# A nanobody on the sulfur carrier subunit of molybdopterin synthase: a stepwise design review

The binding site poses a mixed chemical problem. A greasy strand surface calls for nonpolar side chains, but acidic residues sit around it, and the neighbouring loops offer exposed backbone that wants polar partners. A binder must satisfy all three at once, mostly with loops that also touch one another.

The target is the molybdopterin synthase sulfur carrier subunit, from Boreoeutheria, a small protein whose C-terminal glycines carry sulfur for molybdenum cofactor synthesis. The binder is a nanobody. Structures and outcomes here are all computed: each effect is a structure prediction model's score for the interface, and no experiment has confirmed any of them.

Target sequence: MFFLLYFAKSAEITGICSETISVPQEIKALQLWNEIETRHPILADVRNQVIFAVRQEYVELGDQLLLLQSGDEVAIIPPISGG

Starting nanobody sequence: EVQLLESGGGLVQAGDSLRLSCAASGRISRNYIIGWFRQAPGKEREFVAAILLIAGRAYYADSVKGRFTISRDNAKNTVYLQMNSLKPEDTAIYYCAAVSLDDLDYLYDGDAYAYWGQGTQVTVSS

Structure prediction before any mutation:
């Protein structure tokens, strides 16, 4: 059981600030994003712009393998410097 | 309701290093951005660096990229600016500033930041 946290525009788009998600403990960062996008299709509009963080460390969306632990927090943060 | 206190400024020679600290207290949380701005005498305040506390993502002005490193210690609510290879043109009062991610308009604009420290002087002699 893992927590998704939505910040700023990401919270506006989804209409929520947080939710729980159940995914494999071993999952690629892009695969995790695809699961999130499936739950909130409108997030596709910001896919290439978001900052994705696990346990308060940002993560590149791609083939990076994540080892999630129960209670981990995954943050979805809109782009900052691009406004 | 957020208080910021800078420290670590001083007088150094060109080529030296300094580390500035920004201690945050009050109602600060993971959704804050903490940044550094500087103002030299007779010049406008300019952006130096910022860090997003929830992600550890750092942002730098072009003029300091490769020489300065911003970092955080979330357990202490403290942000650090490691300044290497200092130049006389780095001489300024350095200010720590903070804003909630929910309230941020533009990262590089000082007017976007809600809370400010008192500043710490950094002087780099040639």
């Amino acid at each position: 059981m893992f927590f998704l946290l939505y910040f700023a525009k990401s919270a506006e788009i989804t209409g929520i600030c947080s939710e729980t998600i159940s995914v494999p403990q071993e999952i690629k960062a892009l695969q995790l994003w695809n699961e999130i996008e499936t739950r909130h299709p409108i997030l596709a509009d910001v896919r290439n712009q978001v900052i994705f963080a696990v346990r308060q460390e940002y993560v590149e969306l791609g083939d990076q393998l994540l080892l999630l632990q129960s209670g981990d927090e995954v943050a979805i943060i809109p782009p900052i410097s691009g406004g | 309701e957020v208080q910021l206190l800078e420290s670590g400024g001083g007088l150094v020679q060109a080529g030296d290093s300094l580390r500035l600290s920004c201690a945050a207290s009050g109602r600060i949380s993971r959704n804050y951005i903490i940044g550094w701005f500087r103002q030299a005498p007779g010049k406008e305040r300019e952006f130096v660096a910022a860090i997003l506390l929830i992600a550890g993502r750092a942002y730098y002005a072009d003029s300091v990229k490769g020489r300065f490193t911003i970092s955080r210690d979330n357990a202490k609510n403290t942000v650090y600016l490691q300044m290497n290879s200092l130049k006389p043109e780095d001489t300024a009062i350095y200010y720590c500033a903070a804003v909630s991610l929910d309230d941020l308009d533009y990262l590089y604009d000082g007017d976007a930041y809600a809370y400010w420290g008192q500043g710490t002087q950094v002087t780099v002699s040639s």

Both chains are numbered sequentially as shown. On the target, F7, I51, I77 and I80 supply the greasy surface, E57 and E73 the negative charge, and A8, Q56, S81 and G82 much of the accessible backbone. In the starting model, the nanobody's CDR1 places R30 in a salt bridge with target E73 and N31 against F7. In CDR2, L52 and I54 cover I77, and R57 lies on Y58. In CDR3, L101 reaches F7, I77 and I80. Framework R72 pairs with target E57.

## Step 1: D102E

D102 lies in CDR3, where its side chain hydrogen-bonds to the backbone of target A8. The mutation keeps the negative charge and lengthens the side chain.

Computed binding stays level, and the working design is unchanged. E102 shows no steady contact with the target. The shared charge may matter more here than the exact reach, though the lost contact alone would not have suggested a tie.

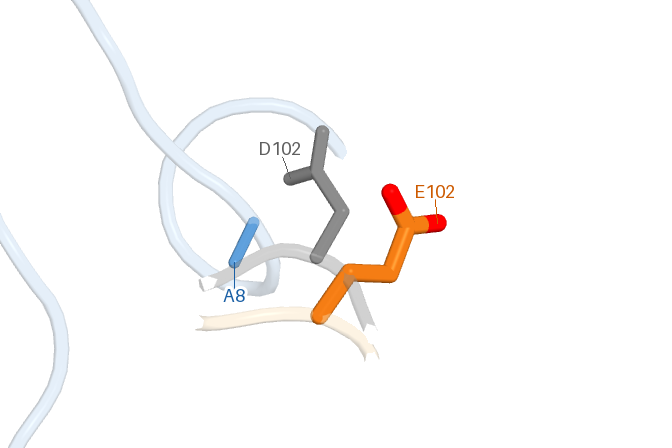
Close-up of D102E near target A8, with the old side chain in gray, the new one in orange and the target in blue. The close-ups each come from a single predicted structure, whose polar contacts are dashed; only those that persist from model to model count as bonds in the text.

## Step 2: D105G

D105, also in CDR3, has no steady contact with the target. Glycine removes its side chain and charge.

The modelled interaction is again essentially unchanged, so the mutation is not carried forward. G105 comes only marginally close to target S81, while D102 loses its hydrogen bond to the A8 backbone. A side chain with no partner probably had little to lose.

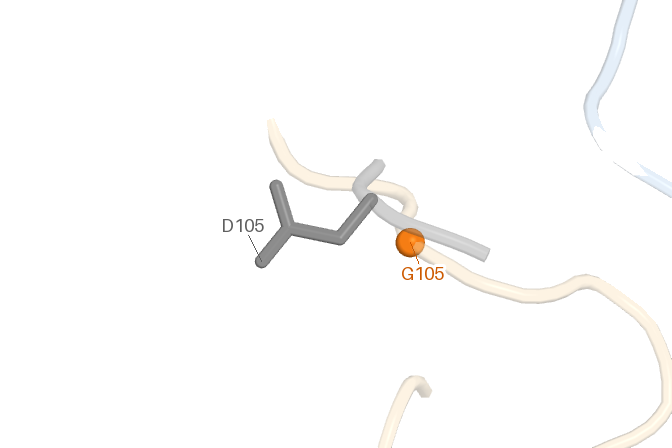
Close-up of D105G, with no target residue near enough to be drawn.

## Step 3: R30N + Y59I + L104W

Three loops change together. R30 in CDR1 holds the salt bridge with target E73, Y59 in CDR2 lies against I80, and L104 in CDR3 makes slight contact with I80.

The triple mutant is expected to be a much weaker binder, and the working design stays as it was. The model no longer places the nanobody reliably, so its new contacts cannot be read. Losing the positive charge opposite E73 is a plausible contributor, but nothing separates the three mutations.

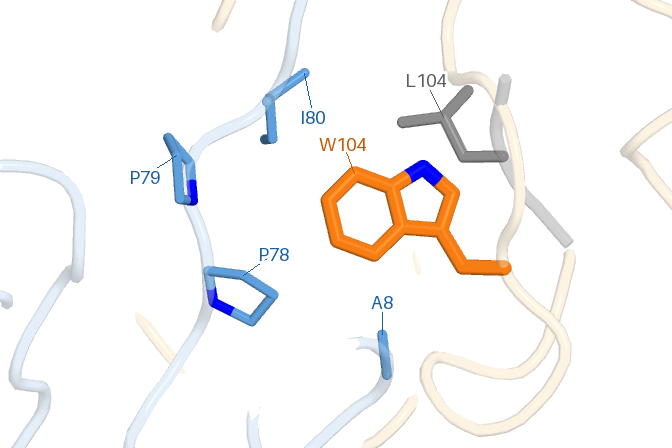
Close-up of L104W near target A8, P78, P79 and I80.

## Step 4: Y108H

Y108 sits late in CDR3, without a steady target contact. Histidine replaces the phenol with a smaller, polar ring.

Computed binding goes up, and Y108H enters the working design. The H108 side chain hydrogen-bonds to the backbone of target G82. Nearby, A55 now touches Y58 and L107 touches G82. A compact polar ring probably suits this exposed stretch of backbone.

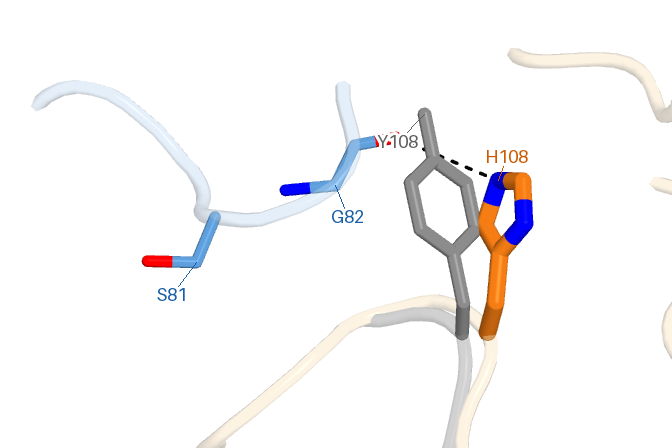
Close-up of Y108H near target S81 and G82.

## Step 5: R57Y

R57 in CDR2 rests on target Y58. Tyrosine gives up the positive charge for an aromatic ring.

The prediction barely moves, and R57 stays. Y57 covers both I51 and Y58, and L52 also reaches I51. In CDR3, Y106 gains contact with G83, but L107 leaves G82, and H108 trades its side-chain hydrogen bond to G82 for a backbone-to-backbone one. Y59 also loses G83. Gains for the aromatic ring may be offset by these losses.

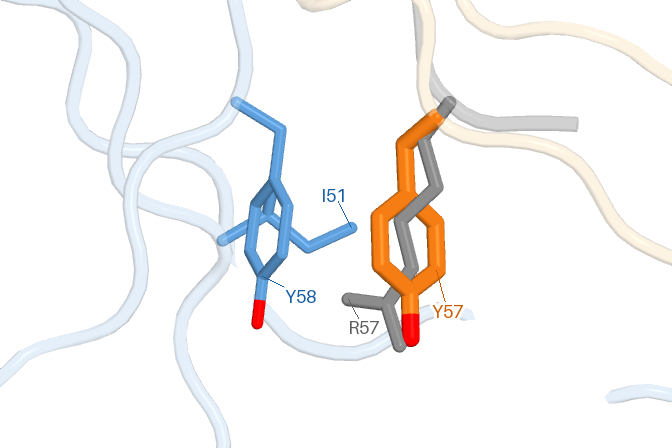
Close-up of R57Y near target I51 and Y58.

## Step 6: L52V + G56N + R57Y + D102E

Three CDR2 mutations join one in CDR3. L52 lies on target I77, G56 makes slight contact with Q56 and Y58, R57 covers Y58, and D102 only grazes A8.

The combination is predicted to boost binding, and all four mutations are carried forward. N56 hydrogen-bonds to target E57, Y57 covers I51 and Y58, and E102 contacts F7 and A8 while its side chain bonds to the A8 backbone. V52 makes only slight contact with I77 and I80. Asparagine offers E57 a polar partner without adding negative charge, a likely help. R57Y and D102E were each neutral alone in an earlier background, but L52V and G56N have no separate test, so the gain belongs to the group.

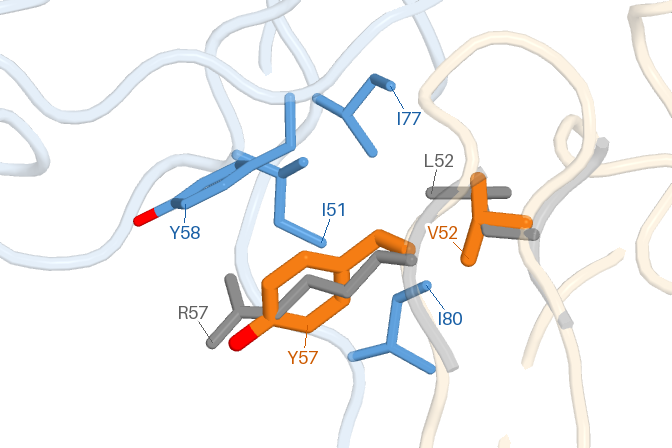
Close-up of R57Y and L52V near target I51, Y58, I77 and I80.

## Step 7: L101I

L101 in CDR3 lies against target F7 and I77. Isoleucine has the same size and greasiness but a different branching.

The modelled interaction holds steady, and L101 is retained. I101 keeps F7 and lets go of I77. Preserving a nonpolar side chain of equal size probably explains why so little changes.

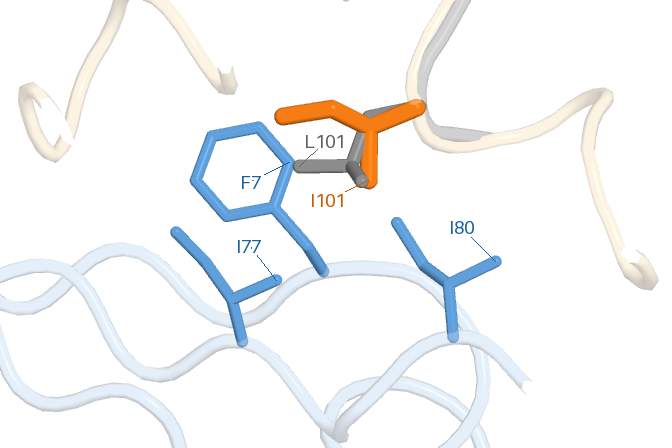
Close-up of L101I near target F7, I77 and I80.

## Step 8: N31E + N56D + Y57D + L104V

N31 in CDR1 touches target F7. In CDR2, N56 hydrogen-bonds to E57 and Y57 covers I51 and Y58. L104 in CDR3 lies on I80. Three of the replacements are acidic, and the fourth trims a greasy side chain.

The modelled interaction gets much weaker, and none of the four is kept. No dependable placement emerges, so individual contacts cannot be compared. New negative charge near target E57 would be expected to repel it, but the mutations were not tested apart.

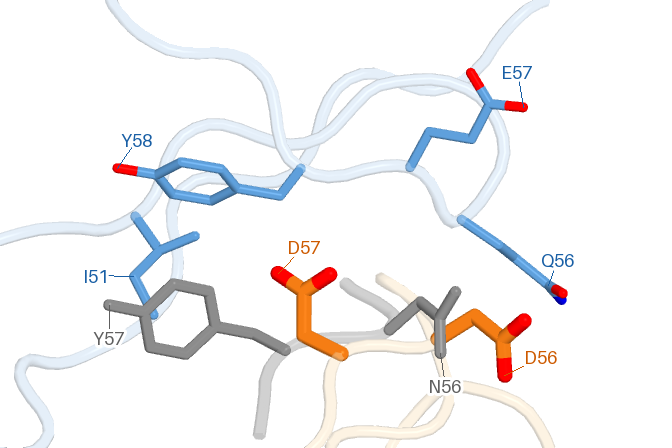
Close-up of Y57D and N56D near target I51, Q56, E57 and Y58.

## Step 9: R30L + N56T + L104Q

R30 forms its salt bridge with target E73, N56 bonds to E57, and L104 covers I80. The mutations give a greasy residue for a charged one, a smaller polar one at 56, and a polar one for a greasy one at 104.

A large drop in computed binding follows, and the working design stands. Again the model yields no trustworthy placement. Leucine cannot pair with E73's charge, which may contribute, although the other two mutations could be equally responsible.

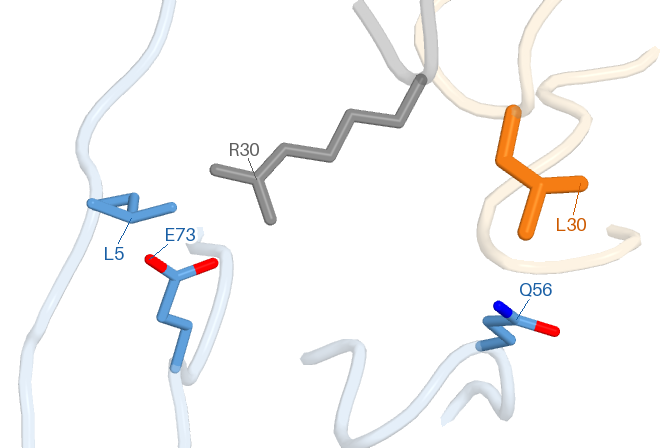
Close-up of R30L near target L5, Q56 and E73.

## Step 10: Y59E

Y59 in CDR2 lies against target I80. Glutamate exchanges that aromatic surface for a negative charge.

The change is predicted to diminish binding, and Y59 remains. E59 hydrogen-bonds to target S81 instead of covering I80. In CDR3, Y106 loses G83, H108 loses its backbone bond to G82, and L107 shifts its own from S81 to I80. The new polar contact probably does not repay the lost aromatic cover in this background.

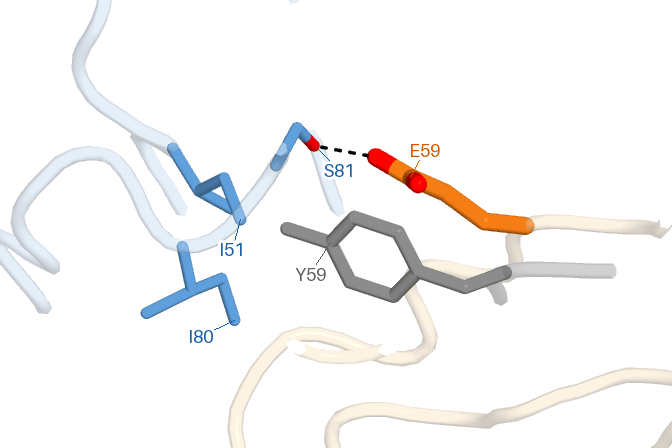
Close-up of Y59E near target I51, I80 and S81.

## Step 11: Y57R + L107A + H108Y

Y57 covers target I51 and Y58. L107 lies on I80 with a backbone-to-backbone bond to S81, and H108 touches G82 while sharing a backbone bond with it. The mutations restore arginine at 57 and tyrosine at 108 and shrink 107.

The triple mutant is expected to be a far weaker binder, so nothing is carried forward. R57 keeps only Y58, A107 stays on I80 and forms its backbone bond there, and Y108 moves to S81. Y59 gains I51. The loss of H108's contacts with G82 may matter, but these contacts hardly account for so large a fall, and no mutation is isolated.

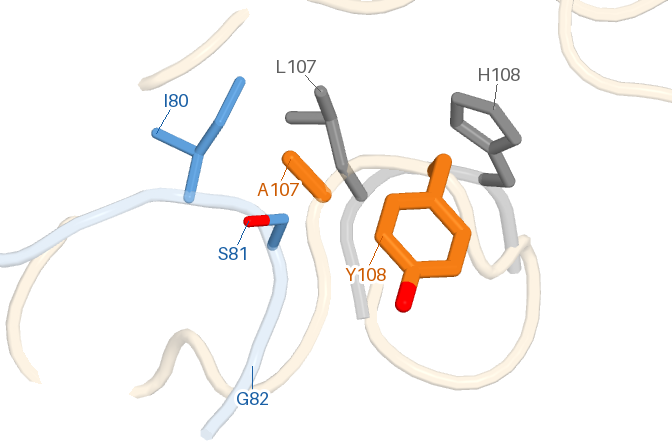
Close-up of L107A and H108Y near target I80, S81 and G82.

## Step 12: Y59E + L101I + L107A

Y59 lies on target I80, L101 on F7 and I77, and L107 on I80 with its backbone bonded to S81. All three change at once.

Computed binding goes up, and all three mutations join the working design. E59 now stays against I80, I101 keeps F7, and A107 contacts I80 through both packing and a backbone bond. V52 also gains I80, while H108 loses G82. The smaller alanine may let its neighbours settle around I80. Y59E was unfavorable alone and L101I neutral, so the benefit appears to depend on context, and L107A has no test of its own.

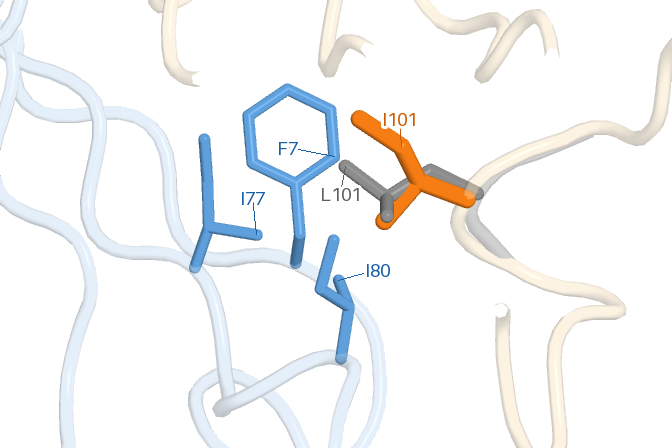
Close-up of L101I near target F7, I77 and I80.

## Step 13: E59W

E59 now lies against target I80. Tryptophan brings a much larger aromatic surface and removes the charge.

The modelled interaction becomes far weaker, and E59 stays. W59 itself touches I51, I80 and G82, N74 bonds to Q56, and D105 gains a backbone bond to S81. Yet V52 and A107 both lose I80, including A107's backbone bond. The bulky ring probably crowds out its neighbours.

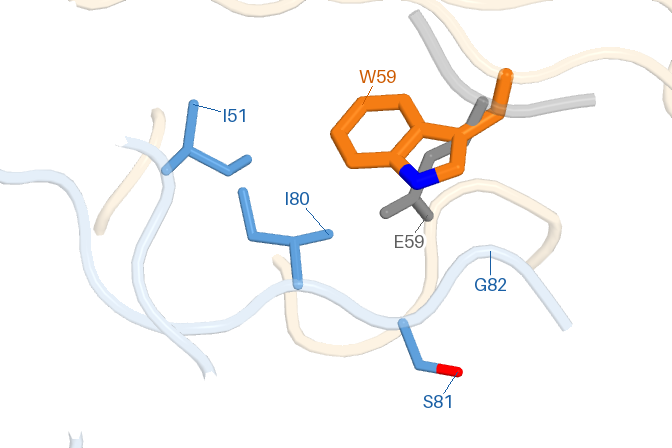
Close-up of E59W near target I51, I80, S81 and G82.

## Step 14: E102F

The E102 side chain bonds to the backbone of target A8 and lies against that residue. Phenylalanine is nonpolar and aromatic.

This mutant is expected to be a weaker binder, and E102 is kept. F102 covers F7 and A8 but cannot replace the side-chain hydrogen bond. That loss is a possible reason, not a sufficient one: the same bond disappeared in steps 1 and 2 without a cost.

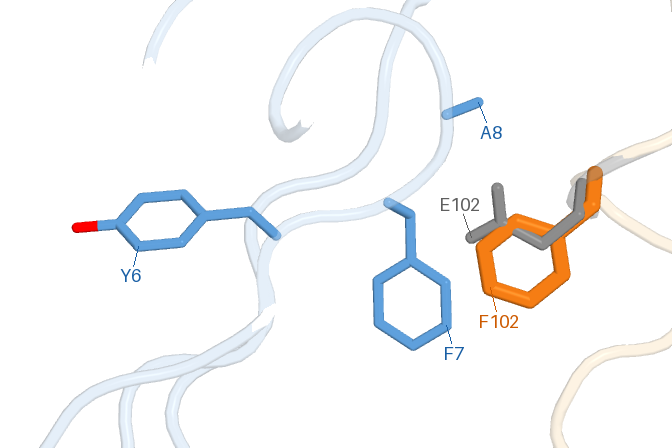
Close-up of E102F near target Y6, F7 and A8.

## Step 15: Y106E

Y106 in CDR3 lies on target S81 and G82. Glutamate replaces its aromatic ring with a flexible, charged side chain.

The mutation is predicted to boost binding and is carried forward. E106 still touches S81, and its side chain now bonds to the G82 backbone. E59 also gains a hydrogen bond to S81. A polar side chain probably suits this exposed loop better than a large ring.

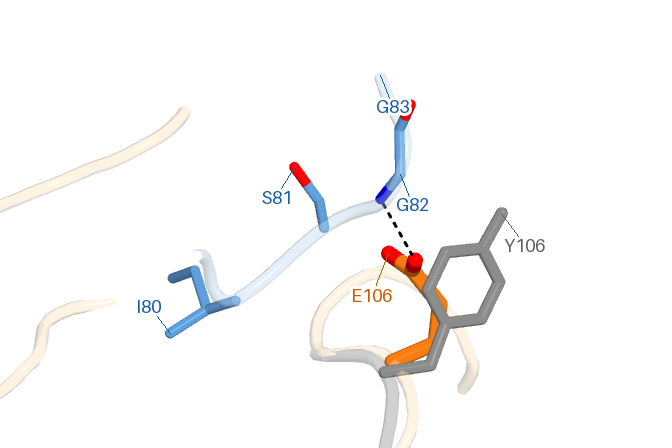
Close-up of Y106E near target I80, S81, G82 and G83.

## Step 16: N31T

N31 in CDR1 touches target F7. Threonine is similar in size and still polar.

Predicted binding is about the same, and N31 stays. T31 keeps F7, while Y57 additionally reaches I80. Preserving size and the F7 contact probably explains the tie.

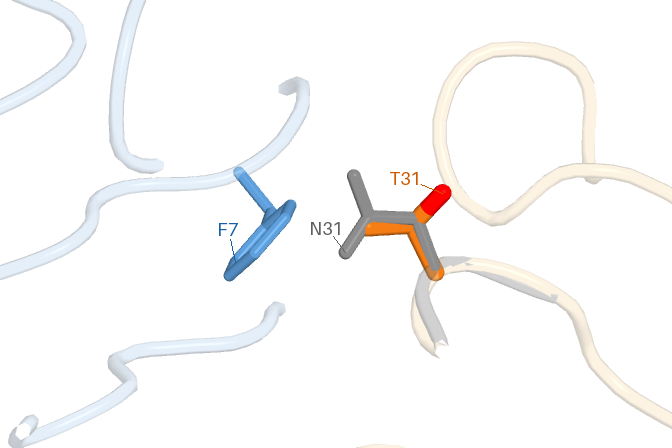
Close-up of N31T near target F7.

## The final design

The best design is the one reached at step 15. It carries L52V, G56N, R57Y, Y59E, L101I, D102E, Y106E, L107A and Y108H, and is predicted to bind far more strongly than the start, with a confidently modelled interface.

Final nanobody sequence: EVQLLESGGGLVQAGDSLRLSCAASGRISRNYIIGWFRQAPGKEREFVAAIVLIANYAEYADSVKGRFTISRDNAKNTVYLQMNSLKPEDTAIYYCAAVSIEDLDEAHDGDAYAYWGQGTQVTVSS

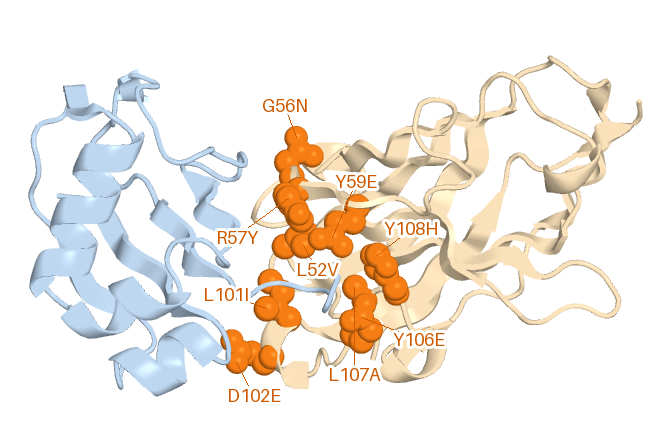
The whole final complex, with the target in pale blue, the nanobody in pale orange and the side chains that differ from the start as orange spheres.

## What this target wants from a binder

The predictions favor a greasy core with polar edges. Against target F7, position 101 accepts leucine or isoleucine, position 31 accepts asparagine or threonine, and I54 was never varied. Leucine at 104 covers I80; every replacement came in a group that failed badly, so keeping it is prudent rather than proven.

The acidic residues favor positive or neutral polar partners. R30 faces E73, and both groups that removed it fared far worse. R72 pairs with E57 throughout and was never tested. Asparagine at 56 also serves E57, while added acid at 56 and 57 is best avoided, though that warning rests on one combined step. Tyrosine at 57 covers I51 and Y58, but alone it merely matched arginine.

The S81–G82 loop favors compact or polar side chains. Glutamate at 106 and histidine at 108 each helped when introduced alone. Alanine at 107 belongs to both a successful group and a failed one, so its value depends on its companions. So does glutamate's at 59: it hurt alone and was part of a later gain. Tryptophan there is a clearer thing to avoid. At 102, near A8, an acidic residue is favored over phenylalanine.

The wider lesson is to judge a mutation by what its neighbours keep as well as by what it touches. Tryptophan at 59 gained contacts of its own, yet the interface around it was predicted to be far weaker.